The target is CzrA, a helix-turn-helix transcriptional repressor from Limosilactobacillus: MLSNEKRIRILYLLENHSFNVSELSEQLELPQPSVSHQLALLRQYQLVQAHRDGKQIFYTLDDPHIIEVLNDMLAHVQHTMNHRDHWNHQI

The starting binder is a nanobody: QVQLVESGGGLVQPGGSLRLSCAASRSPSEYFLMGWYRQAPGKERESVASHGRLFGTYYADSVKGRFTISRDNAKNTVYLQMNSLKPEDTAVYYCTTFDGADGELSWGQGTQVTVSS

Predicted complex (target, then binder):
Amino acid sequence: MLSNEKRIRILYLLENHSFNVSELSEQLELPQPSVSHQLALLRQYQLVQAHRDGKQIFYTLDDPHIIEVLNDMLAHVQHTMNHRDHWNHQI
Amino acid sequence: QVQLVESGGGLVQPGGSLRLSCAASRSPSEYFLMGWYRQAPGKERESVASHGRLFGTYYADSVKGRFTISRDNAKNTVYLQMNSLKPEDTAVYYCTTFDGADGELSWGQGTQVTVSS
Repeated sequence: MLSNEKRIRILYLLENHSFNVSELSEQLELPQPSVSHQLALLRQYQLVQAHRDGKQIFYTLDDPHIIEVLNDMLAHVQHTMNHRDHWNHQI
Repeated sequence: QVQLVESGGGLVQPGGSLRLSCAASRSPSEYFLMGWYRQAPGKERESVASHGRLFGTYYADSVKGRFTISRDNAKNTVYLQMNSLKPEDTAVYYCTTFDGADGELSWGQGTQVTVSS
């Protein structure tokens, strides 16, 4: 259950931003190994991309349309995921 | 690309049950998300039930305890078991899927469910 919420939060954080693991770890308040594991799963299913910039690896959504899909399919659980207002400021 | 065909709709009395089927062109295990939406005439579509391989199963509050989403990966089929049906469940029900490779939500053509005496 908590892992599912963390994966959803990662996707919403990446809606209009790229982040490295350290930045995602800070935003989610999770250890870097946990975040790296979640990113590996999301990458395996082609939901995020990894980009190398020097020694840093940054992540983006593979296709931002996943956010629309999540909003449509999870509408009735939005009250338990209190991060929606954070990334909607990018509109 | 992805073909989705719903079946199992029909006319049923209040309190009855129906089981909707969605035949997909690929195994449900290949999709990131699968779900059911519904739309009554003159109303906005709404998500009814969804299952995400990485996100679990979610139901609309109006159907919790009455509807169950499931799948049979060997038959490339997703199901929606609808119990204790009410007139307000009357709608066209759509099967939907998403995978990362396609980058967009796929929709079936819909199946009509009518709950009335």

Residues are numbered sequentially along each chain, not by an antibody scheme. All structures and binding effects here are computed, not measured.

The site is mostly helical and hydrophobic, with polar residues interspersed. The binder's Phe32, Leu33, Phe98 and Leu105 together cover target Leu47, Ile66, Val69 and Met73. In its CDR2 loop, Leu54 meets target Arg7 and Tyr45, Phe55 reaches Ile8, Leu11 and Leu70, and Tyr58 lies against Leu74 and Val77.

What does G52V do in CDR2? It is predicted to be damaging. Gly52 has no lasting contact with the target, yet the valine mutant cannot be placed reliably. The loop may need glycine's small size or backbone freedom.

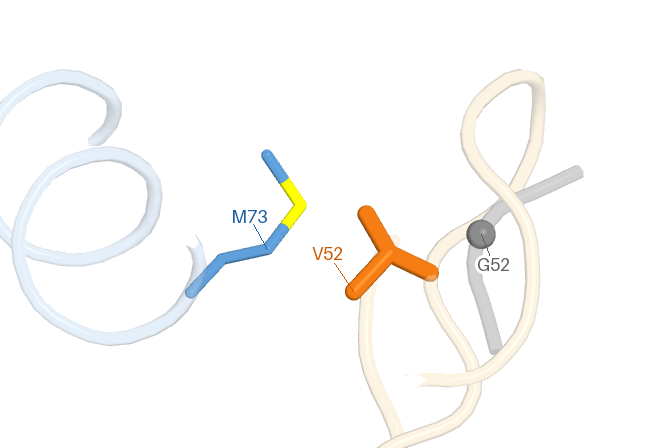
G52V beside target Met73, with the old residue in gray, the new in orange and the target's in blue. In every panel, a dashed line is a polar contact in that particular model; the text goes by what most predictions agree on, which may be fewer bonds.

How does F32L/Y58F/E104S fare? The calculation favors it, and it becomes the current lead. In CDR1, Leu32 keeps target Leu47 and trades Ile66 for Tyr45. Phe58, lacking the hydroxyl, sits against the nonpolar target residues Met73 and Leu74 instead of Leu74 and Val77. Position 104 makes no steady contact either way, and binder Phe55 leaves target Arg7. No replacement can be credited individually.

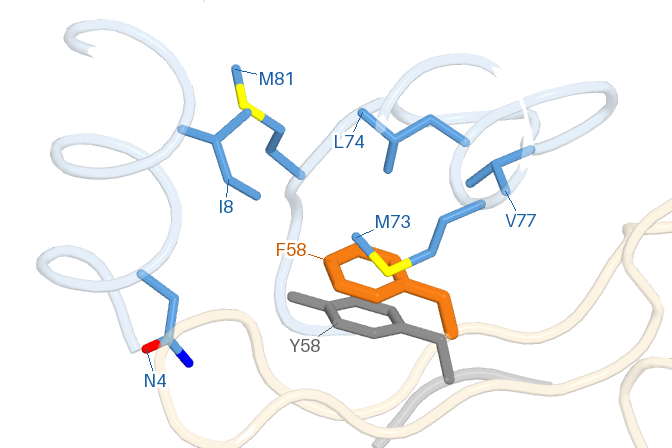
Y58F near target Met73, Leu74 and Val77.

What follows from L54I/G56K? This mutant is strongly disfavored by the calculation. In the current lead, Leu54 touches target Leu41 and Tyr45 and has a backbone hydrogen bond with Arg7, while Gly56 grazes target Asn4. No dependable binding mode remains, perhaps because a branched isoleucine or a long lysine distorts CDR2.

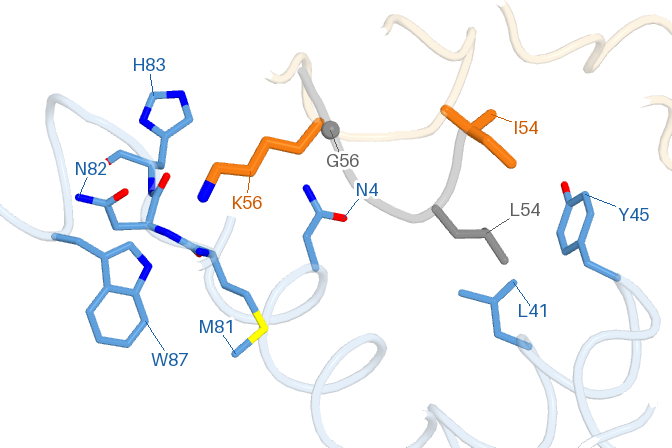
L54I/G56K laid onto the earlier pose, near target Asn4, Leu41 and Tyr45.

And L54M/F55M/G56L, in the same loop? It is predicted to be severely damaging, and the binder's placement becomes uncertain. Phe55 normally nestles among target Ile8, Leu11, Leu70 and Met73. Methionine and leucine are hydrophobic too, which suggests that this loop depends on shape as well as greasiness.

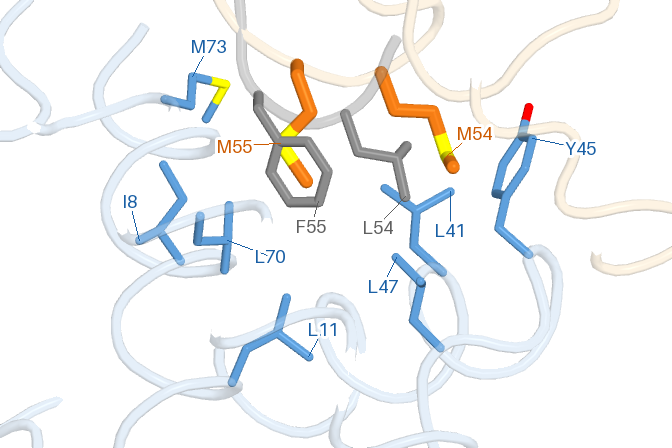
L54M/F55M laid onto the earlier pose, near target Ile8, Leu11, Tyr45 and Leu70.

What happens when F98Y adds a hydroxyl in CDR3? The replacement is predicted to be advantageous and joins the current lead. The ring stays against target Ile66 and Val69 and gains a hydrogen bond to Asp63. Reaching a polar partner without giving up hydrophobic contact plausibly explains the gain.

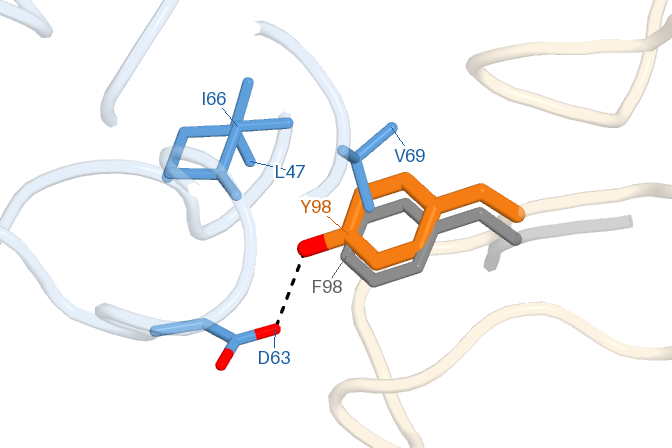
F98Y with target Leu47, Asp63, Ile66 and Val69.

Does it matter if L33I/L54I swaps two leucines for their isomer? The calculation disfavors it. Ile54 retains its contacts with target Arg7 and Tyr45, but position 33 moves from target Val69 to Met73. Binder Tyr37 also shifts, exchanging its hydrogen bond to target Asp72 for bonds to the backbone of Asp72 and Met73. Either replacement could carry the cost.

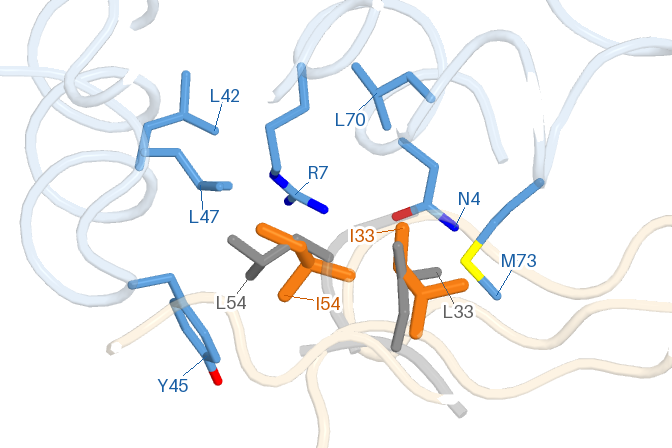
L33I/L54I near target Arg7, Tyr45 and Met73.

What if F58L/Y59L turns two CDR2 aromatics into leucines? This is predicted to be highly damaging. Phe58 here spans target Ile8, Met73, Leu74, Val77 and Trp87, whereas Leu58 reaches only Met73. Position 59 remains marginal, and binder Leu33, Tyr37 and Ser50 lose contacts. Leucine is probably too small for the broad patch under position 58.

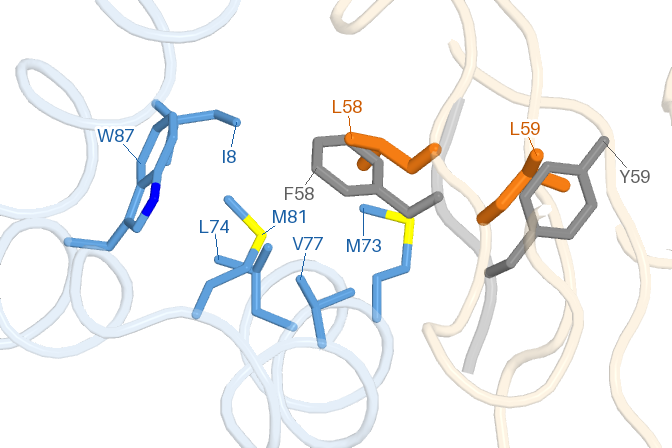
F58L/Y59L near target Ile8, Met73, Leu74, Val77 and Trp87.

Where does L32Y/L33F/L54K take the design? It is heavily disfavored by the calculation, and the nanobody sits differently. The leucines' contacts with target Arg7, Tyr45, Leu47 and Val69 disappear. Tyr32 instead meets target Pro64, Phe33 lies along target Asn16 to Ser18, and Lys54 forms a salt bridge with target Glu68. The added bulk and charge may not fit the original site.

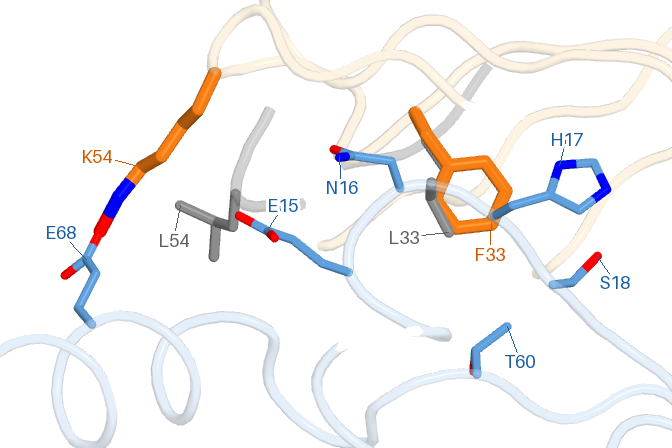
L33F/L54K near target Asn16, His17, Ser18 and Glu68, with the old binder laid onto the new pose.

How about S50Y/L54E/Y59F? It is predicted to be very damaging, and no convincing complex emerges. In the current lead, the small Ser50 rests against target Met73, where tyrosine may not fit. Glutamate brings charge to Leu54's place beside target Tyr45, which could be costly even with Arg7 nearby.

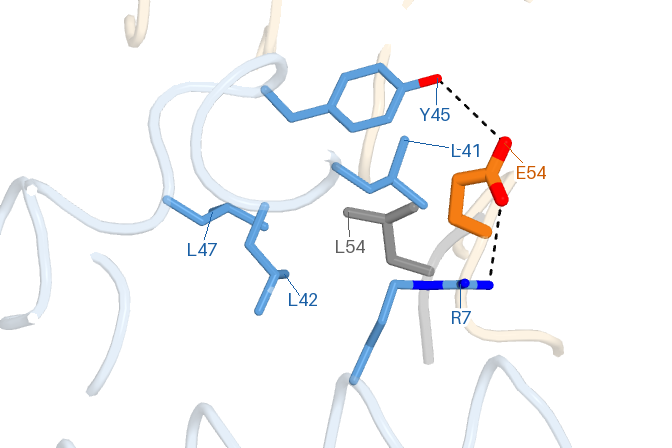
L54E among target Arg7, Leu41, Leu42, Tyr45 and Leu47.

What comes of L33I/G100R? The calculation favors it, and both replacements enter the current lead. Ile33 this time keeps leucine's contact with target Val69. In CDR3, Gly100 only brushes target Asp63, whereas Arg100 extends to Gln46, although binder Phe55 loses a backbone hydrogen bond to target Asn4. Arginine's reach toward a polar neighbor may help, but its effect is not isolated.

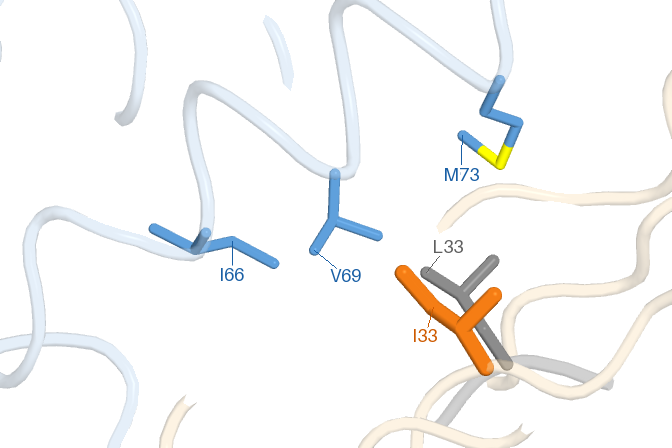
L33I beside target Ile66, Val69 and Met73.

What is the effect of I33E/Y59R/Y98W? It is predicted to be severely damaging, leaving the binding mode unresolved. Ile33 and Tyr98 both cover target Val69, with Tyr98 also on Ile66, while Tyr59 is peripheral. A carboxylate on that nonpolar surface, or crowding by tryptophan, could be responsible.

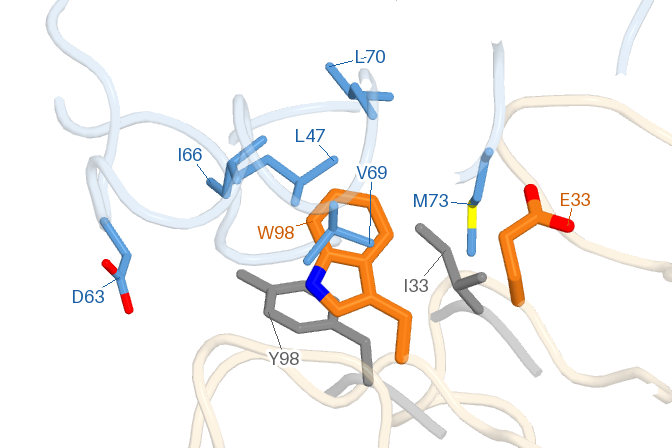
I33E/Y98W near target Asp63, Ile66, Val69 and Met73.

How does L32W/R100E compare with the current lead? The calculation strongly disfavors it. Position 32 gives up target Tyr45 and Leu47, position 100 gives up Gln46, and neither finds a steady new partner. Hydrogen bonds from binder Tyr37 to target Asp72 and from binder Gly103 to target His65 also vanish. A larger side chain does not guarantee more contact.

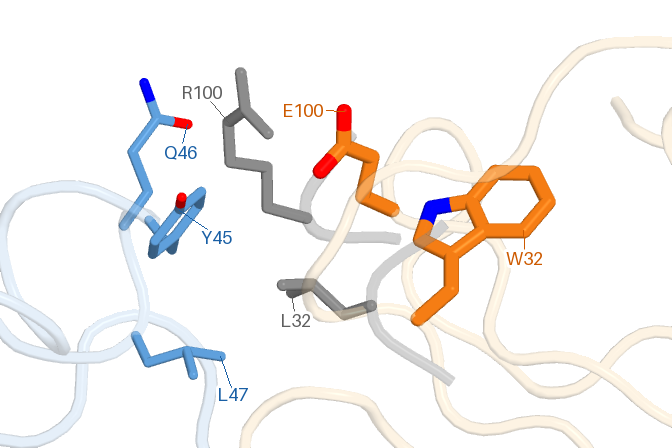
L32W/R100E near target Tyr45, Gln46 and Leu47.

What about R53K/L54N/L105I? This mutant is predicted to be highly damaging and cannot be positioned with confidence. In the current lead, Arg53 and Leu54 both lean on target Tyr45, and Leu105 on target Val69. The polar Asn54 is the sharpest chemical change and a plausible cause, though the others may contribute.

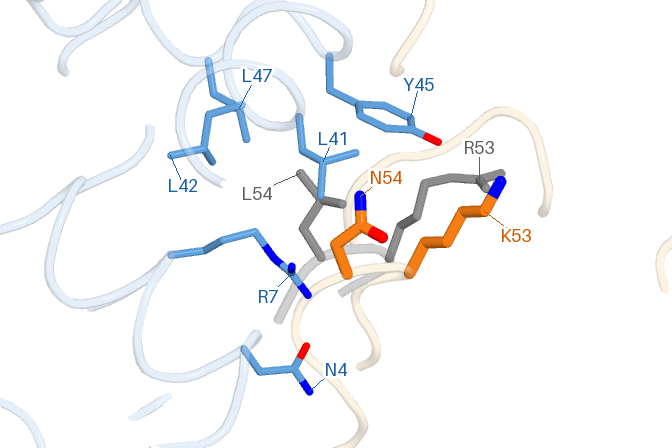
R53K/L54N laid onto the earlier pose, near target Arg7 and Tyr45.

Which way does L54I/R100L/L105Y go? It is disfavored by the calculation. Ile54 keeps leucine's partners, Leu100 moves from target Gln46 to Tyr45, and Tyr105 holds target Val69 while adding a hydrogen bond to Asp72. Binder Phe55 regains its backbone bond to target Asn4, but Gly103 loses its bond to target His65. These mixed changes do not clearly explain the result.

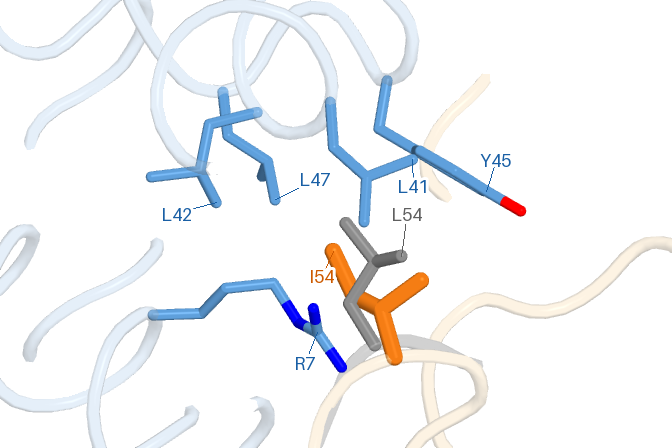
L54I among target Arg7, Leu41, Leu42, Tyr45 and Leu47.

What does I33Q/S50K/L105I bring? It is predicted to be very damaging, with no trustworthy arrangement of the two chains. Ile33 and Leu105 ordinarily share target Val69, and Ser50 adjoins target Met73. Glutamine and lysine likely suit that hydrophobic face poorly, since burying polar groups strips them of water.

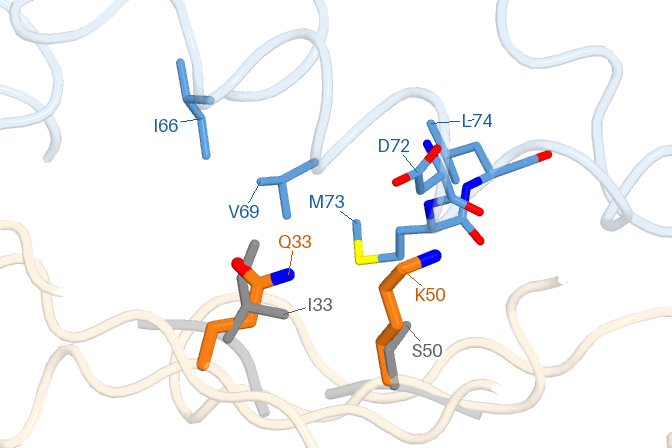
I33Q/S50K laid onto the earlier pose, near target Val69, Asp72 and Met73.

What if F58Y restores the starting tyrosine? The calculation strongly disfavors it. Phe58 lies on target Met73, Leu74 and Val77, and the added hydroxyl alone leaves the complex without a reliable structure. The starting design accommodates Tyr58, so the penalty seems to depend on the other accumulated replacements.

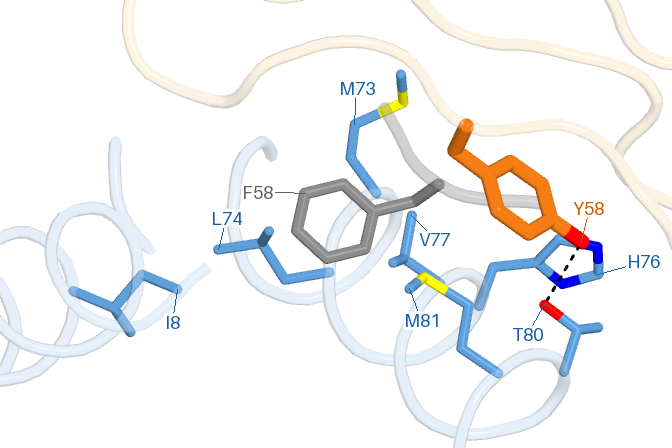
F58Y near target Met73, Leu74 and Val77.

The best design overall carries F32L/L33I/Y58F/F98Y/G100R/E104S, has a confidently modelled interface, and is strongly favored over the start by the calculation: QVQLVESGGGLVQPGGSLRLSCAASRSPSEYLIMGWYRQAPGKERESVASHGRLFGTFYADSVKGRFTISRDNAKNTVYLQMNSLKPEDTAVYYCTTYDRADGSLSWGQGTQVTVSS

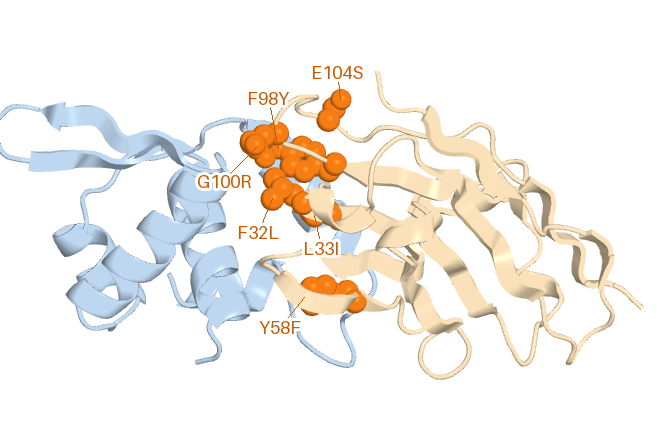
The final complex, with the target in pale blue, the binder in pale orange and the side chains that differ from the start as orange spheres.

The predictions favor a binder that covers CzrA's hydrophobic surface with closely fitted side chains. In CDR2, that means Leu54 against target Arg7 and Tyr45, Phe55 among Ile8, Leu11 and Leu70, and Phe58 over Met73, Leu74 and Val77. Aliphatic Leu32 suits target Tyr45 and Leu47, while binder Ile33, Tyr98 and Leu105 gather around target Val69. Phenylalanine at 58 and tyrosine at 98 are each supported by a single replacement, although the Tyr98 hydrogen bond does not persist in the final model.

Around this core, the models pair polar with polar: binder Tyr37 and Arg45 with target Asp72, binder Arg100 with target Gln46, and binder Gly103 and Asp61, through backbone bonds, with target His65 and His76. They favor keeping Gly52 and, less certainly, small residues at 50 and 56. They argue against bulky aromatics at 32, polar or charged residues at 33, and replacing Leu54, though those warnings all come from mutants with several replacements.